Designing a minibinder against a DUF190 domain-containing protein

The starting design is a 79-residue minibinder that lays three of its strands against loops of the target, a DUF190 domain-containing protein from Bacteroidota. Every verdict on binding here comes from a computed assessment of the interface, and the structures too are predicted, not measured.

Target sequence, possibly one domain of the protein: MQQVQAQIFIDKSDFHQARPVYDFIMQFLLVHKVNGATALTGVMGFGKHQQMKRPNELFSFDEPPMLITFIDEAAKVKAVLTLLRQEYTGGLIITHPVDLF

Starting design: GIYGNYIILPLVKLKLSDDGKHIIILGKVVVLDKNGNQVEVYRGYDVVPVDSPDLDKAIADLLDELEREAEEFIKELEQ

Computed backbone of the complex, before any changes:
């Protein structure tokens, strides 16, 4: 079965309603039984508005960018991401095929 | 406040959730050395409904927890 990696780019400081978005997404993936997922903290980043996030400044409440990634069968990745996008429209989500080693 | 050779600086920011139903409380407590350099930072959050009568308490509780972490850090440095 073809394997696909999904990558979800978000900010650690973003909220989906009353929950941090990273917590919401990780729980969503767990409930939908993806084979595994990893959340990684970035050092810095910027989005389409080209404003640098500065989490280390004294008065800044910026937090680092995050990447959530998981790998599963192509049909399952598509189904889960389709459901996720019905509830959450933020962030950047990309997919690409992979070969498991 | 001043703790030995260090300063604990509590900061707070409020923002509205995307659905407009909650206030998100972002807390930050910075430990500064005697030269004003940041040596450590503690962050946290809490969430209350927009009409919550407990907003002031939620802010105070969040900052108290973060300040306790900062105090424990300073005590370890000064042992």
């Amino acid at each position: 079965m073809q394997q696909v990696q999904a990558q979800i780019f978000i900010d650690k400081s973003d909220f989906h309603q009353a929950r941090p978005v990273y917590d919401f997404i990780m729980q969503f993936l767990l409930v939908h039984k993806v084979n595994g997922a990893t959340a990684l903290t970035g050092v810095m980043g910027f989005g389409k508005h080209q404003q640098m996030k500065r989490p280390n400044e004294l008065f800044s409440f910026d937090e680092p960018p995050m990447l959530i990634t998981f790998i599963d069968e192509a049909a399952k990745v598509k189904a889960v991401l389709t459901l996720l996008r019905q509830e959450y429209t933020g962030g950047l989500i990309i997919t690409h095929p992979v070969d498991l080693f | 406040g001043i703790y030995g050779n260090y300063i604990i600086l509590p900061l707070v920011k409020l923002k509205l959730s995307d659905d407009g139903k909650h206030i998100i409380i972002l807390g930050k407590v910075v430990v500064l050395d005697k030269n004003g350099n940041q040596v450590e930072v503690y962050r946290g959050y809490d969430v209350v409904p927009v009409d919550s009568p407990d907003l002031d308490k939620a802010i105070a509780d969040l900052l108290d927890e973060l300040e306790r972490e900062a105090e424990e850090f300073i005590k370890e440095l000064e042992q």

The binder covers two patches. Its I24, Y45, V47 and H22 lie over target F15, A18 and P20, while its L9, L11, K13, K28 and V30 meet target L58, F59 and F61. Binder L26 bridges the two. Each mutant is made from, and compared with, the best design so far, called the parent sequence. All mutations are in the binder.

1. Q: Binder L26, on strand 3, rests against target F15 and F61. What does L26R do? A: The mutant ranks about level with the parent sequence and is not kept. It has no reliable modelled pose, so how arginine fits between the two rings is unknown.

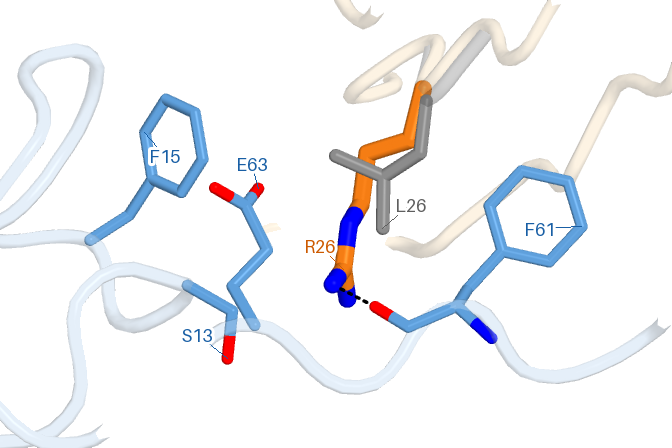
L26R near target S13, F15, F61 and E63, with the old side chain gray, the new one orange and target residues blue. Dashes in these pictures mark polar contacts in a single prediction; the text goes by what most predictions agree on, which may be fewer bonds.

2. Q: Binder loop residue D18 grazes target F15, and binder R43, on strand 4, touches target E63 and hydrogen-bonds to the backbone of target P55. How does D18Y/R43Y fare? A: It ranks lower and is dropped. Its placement is uncertain. Losing a positive charge beside a glutamate might hurt, but the two mutations cannot be separated.

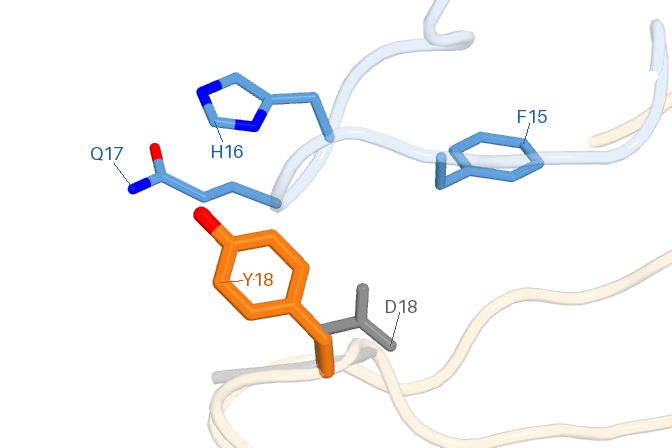
D18Y overlaid on the parent pose, with target F15, H16 and Q17.

3. Q: On strand 4, binder V47 contacts target A18. What follows from V47A? A: The rank hardly moves, and valine stays. No dependable pose emerges, but the two methyl groups removed seem to contribute little in this parent sequence.

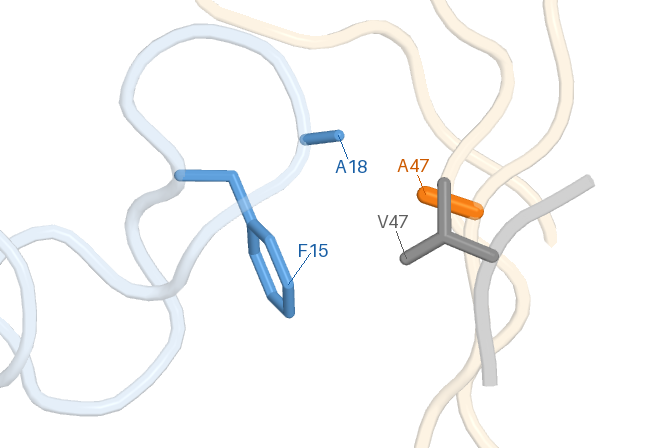
V47A beside target F15 and A18.

4. Q: Binder V12, on strand 2, only brushes target F61, while binder R43 reaches target P55 and E63. Where does V12F/R43K rank? A: About where the parent sequence does, so neither mutation is retained. Lysine preserves the positive charge, but the pose is too uncertain to show what either new side chain does.

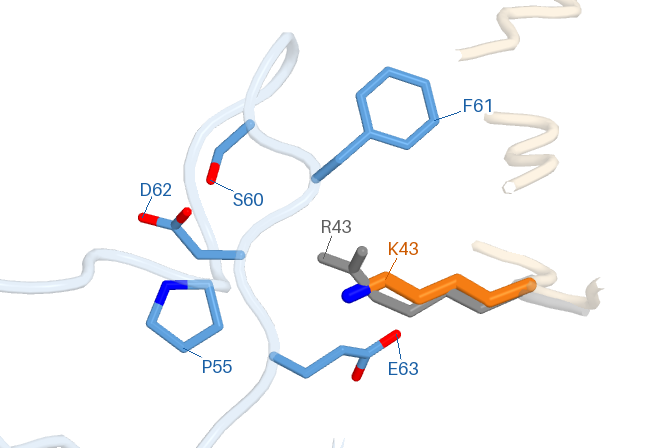
R43K with target P55, S60, F61, D62 and E63.

5. Q: Binder V12 skims target F61, and binder loop residue Q38 lightly touches target N56, E57 and L58. What about V12I/Q38M? A: The ranking is essentially unchanged, and the parent sequence stands. Binder I12 remains marginal, while M38 settles against target L58. That added hydrophobic contact apparently counts for little.

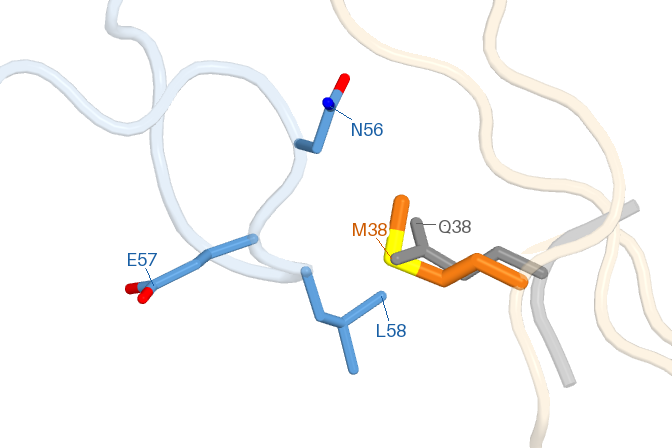
Q38M alongside target N56, E57 and L58.

6. Q: Binder L26 spans target F15 and F61, and binder R43 meets target P55 and E63. How does L26K/R43L compare? A: It ranks about the same and is set aside. Binder K26 still touches both rings and hydrogen-bonds to the backbone of target S13, a bond that binder K15 loses. Binder L43 keeps the contact with target E63 but cannot make arginine's hydrogen bond. Gains and losses may roughly cancel.

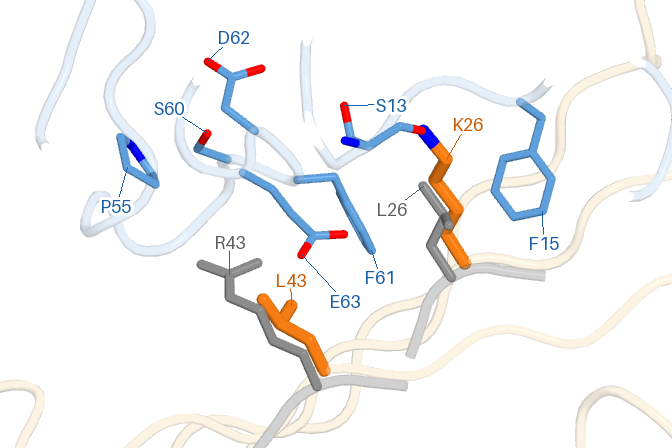
L26K/R43L among target S13, F15, P55, F61 and E63.

7. Q: Binder D18 has only a glancing contact with target F15, while binder Y45, on strand 4, lies on target F15 and P20. What does D18Y/Y45M do? A: This mutant ranks higher and becomes the parent sequence. The pose shifts. Binder Y18 nestles among target D14, F15, H16, Y88, T89 and G90, hydrogen-bonding to H16 and, through its own backbone, to D14. Binder M45 touches target S13 and F15, and binder H22 moves from target A18 to Q17. A large ring with a polar tip plausibly suits this partly aromatic, partly polar site. Yet D18Y ranks lower when paired with R43Y, so its partner matters, and neither mutation earns sole credit.

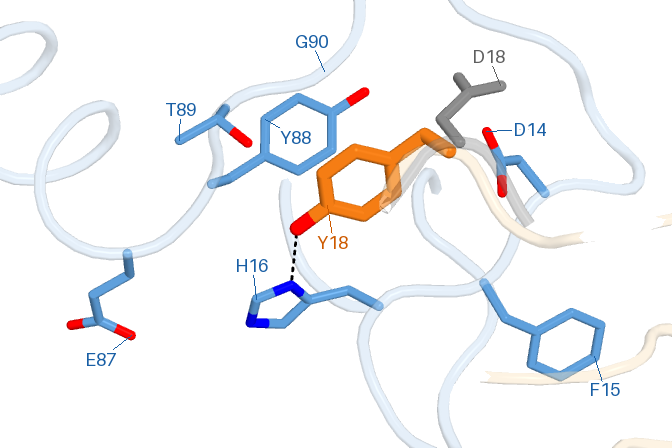
D18Y, with the earlier binder overlaid on the mutant's pose, among target D14, F15, H16, Y88, T89 and G90.

8. Q: Binder V47 now touches both target F15 and A18. What does V47A do in this setting? A: It ranks higher and is carried forward. Binder A47 keeps only target F15, while binder M45 gains target P20 and binder L26 gains target S13, against which binder K15 no longer packs. The smaller side chain may let the sheet settle closer. The same mutation is neutral in mutant 3, so its value depends on the surrounding design.

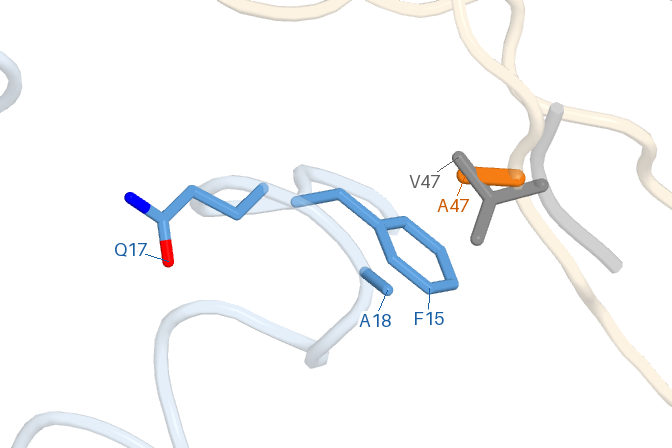
V47A with target F15, Q17 and A18.

9. Q: Binder M45 sits against target S13, F15 and P20. How does M45L fare? A: The mutant ranks far lower, and methionine stays. No trustworthy pose is available. Both residues are hydrophobic, so shape is the likely issue: branched leucine may not fit where slender, flexible methionine does in this parent's pose.

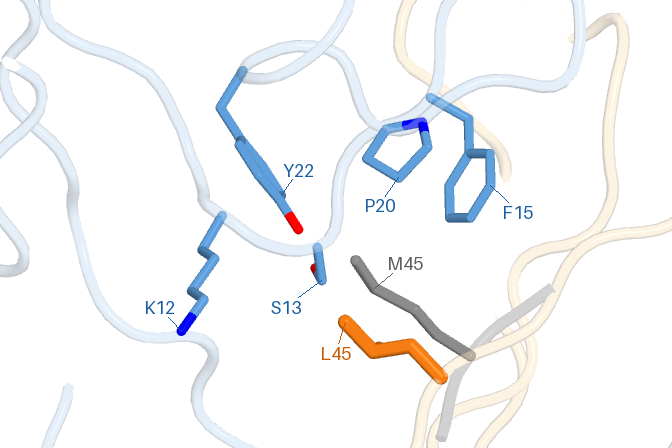
M45L near target K12, S13, F15, P20 and Y22.

10. Q: Binder L32, on strand 3, grazes target L58, and binder A47 contacts target F15. Where does L32Y/A47I land? A: It ranks lower and is discarded. Binder Y32 stays peripheral, and I47 reaches target F15 and A18. Binder K15 gains a salt bridge to target D11, but binder L26 and M45 lose target S13, and binder V30 loses target L58. Bulk at position 47 may prop the sheet away, though L32Y could also contribute.

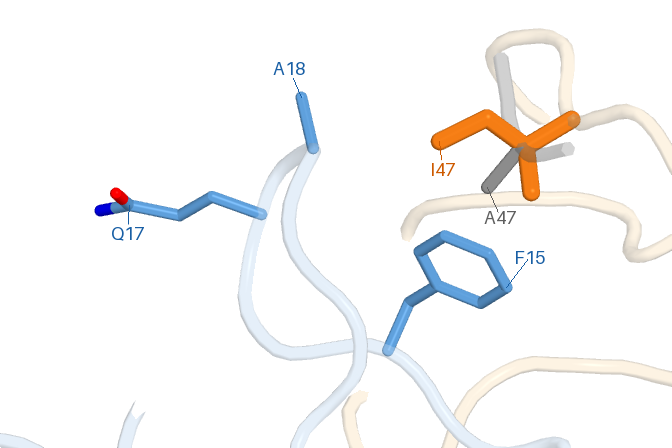
A47I beside target F15, Q17 and A18.

11. Q: Binder Y18 engages target D14 to H16 and Y88 to G90, whereas binder E40, on strand 4, has no consistent target contact. What comes of Y18D/E40K? A: A far lower rank, leaving the parent sequence in place. The pose is unresolved. Losing the tyrosine's broad contact is the likelier cause, although the charge reversal at position 40 is not tested alone.

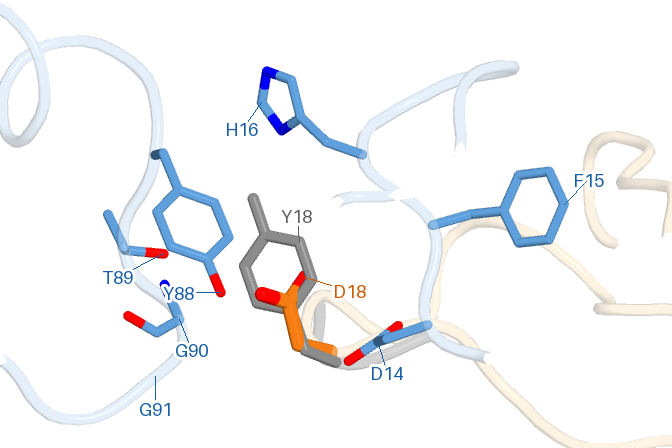
Y18D overlaid on the parent pose, with target D14 to H16 and Y88 to G91.

12. Q: Binder H22, on strand 3, touches target Q17, and binder A47 touches target F15. How does H22R/A47E compare? A: It ranks far lower and is not kept. With no reliable pose, one can only infer that glutamate, larger than alanine and charged, is costly to bury beside a phenylalanine. The arginine may share the blame.

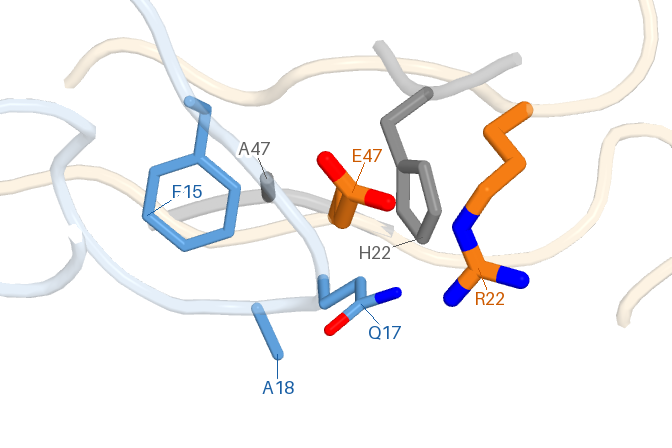
H22R/A47E near target F15, Q17 and A18.

13. Q: Binder Y18 lies between the target loops carrying H16 and Y88, and binder R43 now leans on target D62. What does Y18D/R43L do? A: This pair ranks far lower and is dropped. The binder cannot be placed with confidence. Two mutants sharing Y18D now fall sharply, which points to the tyrosine's importance without isolating it.

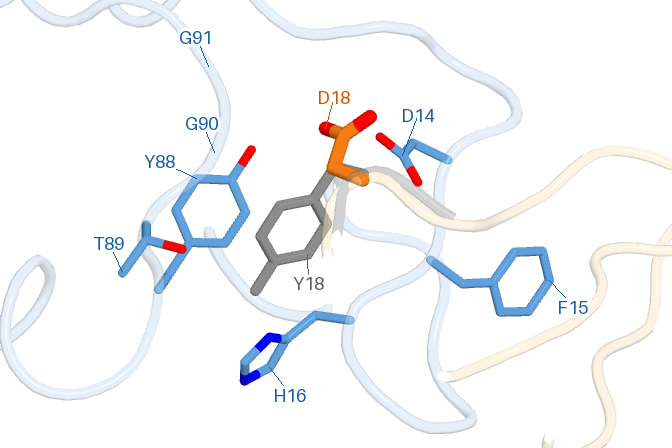
Y18D superimposed on the parent pose, among target D14, F15, H16, Y88, T89 and G90.

14. Q: Binder H22 contacts target Q17. Binder K28, also on strand 3, touches target F61 and hydrogen-bonds to the backbone of target E57, L58 and S60. How does H22W/K28L fare? A: It ranks higher, and both mutations enter the parent sequence. Binder W22 covers target Q17 and A18, and binder L28 lies against target F59 and F61. Binder V30 switches from target L58 to F59, and binder R43 gains a hydrogen bond to the backbone of target S60. Burying more nonpolar surface may outweigh lysine's lost hydrogen bonds, though each mutation's share is unknown.

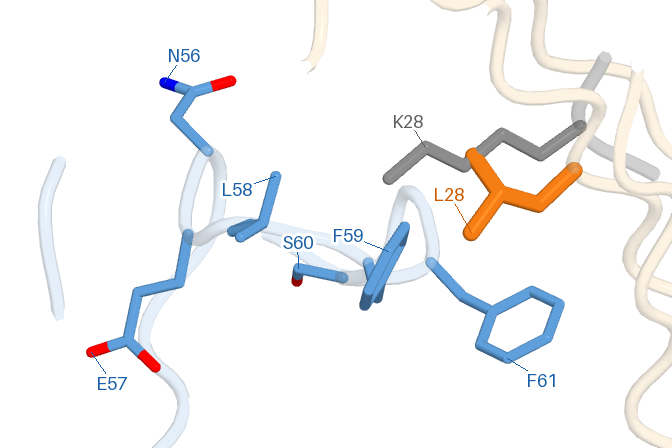
K28L against target N56, E57, L58, F59, S60 and F61.

15. Q: Binder K13, on strand 2, rests on target F61 and forms a salt bridge with target E63. What follows from K13Y? A: The mutant ranks far lower, so lysine remains. Tyrosine still touches target F61 but cannot form the salt bridge. Lysine probably suits this spot because it offers both a hydrocarbon stem for the ring and a charge for the glutamate.

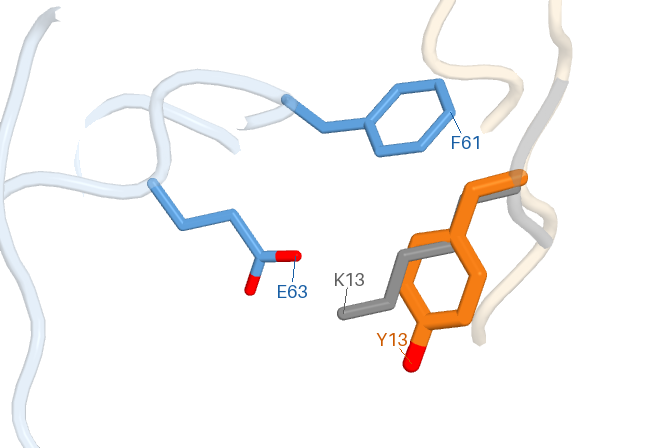
K13Y with target F61 and E63.

16. Q: Binder L9, on strand 2, meets target F59, and binder Q38 meets target L58. Where does L9P/Q38N rank? A: Far lower than the parent sequence, which stands. Binder N38 keeps its contact, but P9 has no steady one, and binder Y18 loses target F15. New hydrogen bonds from binder R43 to the backbone of target P55 and E57 do not make up the difference. Proline lacks a backbone NH and may distort the strand as well as removing a hydrophobic contact.

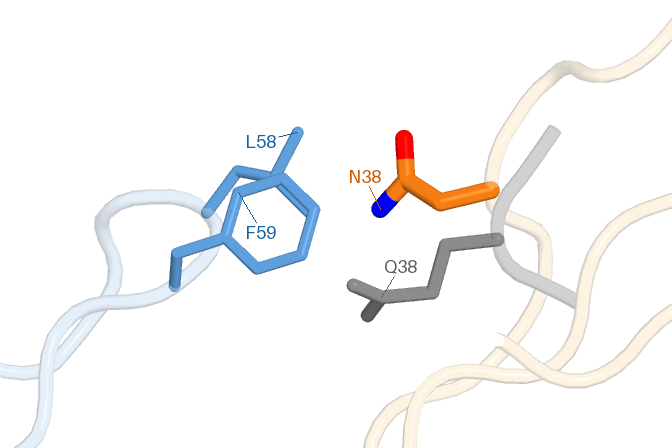
Q38N beside target L58 and F59.

17. Q: On strand 3, binder W22 covers target Q17 and A18, and binder I24 contacts target D14 and F15. What does W22Q/I24Y do? A: It ranks far lower and is not adopted. No firm pose shows why. Glutamine gives up tryptophan's broad surface, and tyrosine may crowd target F15; either could be responsible.

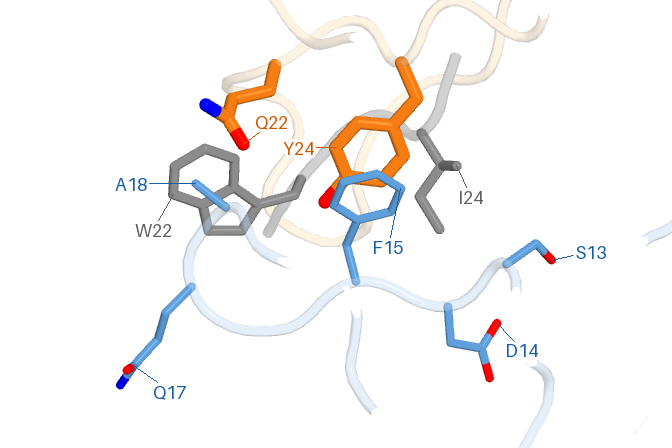
W22Q/I24Y among target S13, D14, F15, Q17 and A18.

The best design overall is mutant 14, which carries D18Y/H22W/K28L/Y45M/V47A. It ranks far higher than the starting design, and its interface is predicted with confidence.

Final design: GIYGNYIILPLVKLKLSYDGKWIIILGLVVVLDKNGNQVEVYRGMDAVPVDSPDLDKAIADLLDELEREAEEFIKELEQ

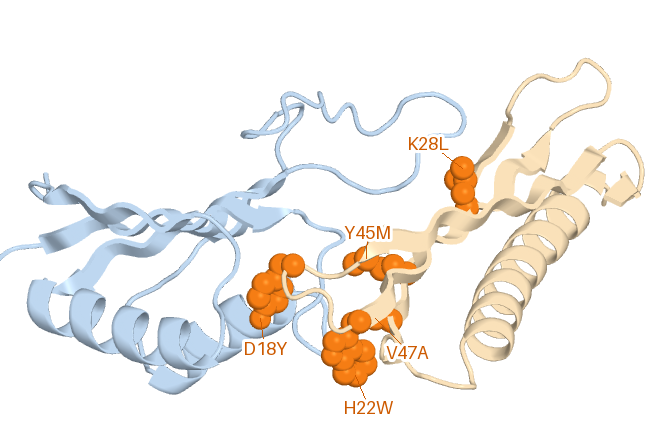
The whole final complex, with the target pale blue, the binder pale orange and side chains that differ from the start as orange spheres.

The predictions favor a binder that covers target F15, F59 and F61 with a closely fitted hydrophobic sheet. Around target F15, they favor binder isoleucine at 24, flexible methionine at 45 and small alanine at 47. Next to these, binder tyrosine at 18 reaches between the target's H16 and Y88 loops, and binder tryptophan at 22 covers target Q17 and A18. Over target F59 and F61, the preferred surface is aliphatic, made of binder L9, L11, L26, L28, V30 and L32. Positive charge belongs near target E63, which forms salt bridges with binder K13 and K15. Several of these preferences rest on paired mutations or modelled contacts alone, so they are best read as a set.

Single mutations argue most directly for keeping binder K13, M45 and A47, and against tyrosine at 13 or leucine at 45. Less directly, the predictions disfavor aspartate at binder position 18, bulk or negative charge at 47, proline at 9, and glutamine at 22 combined with tyrosine at 24.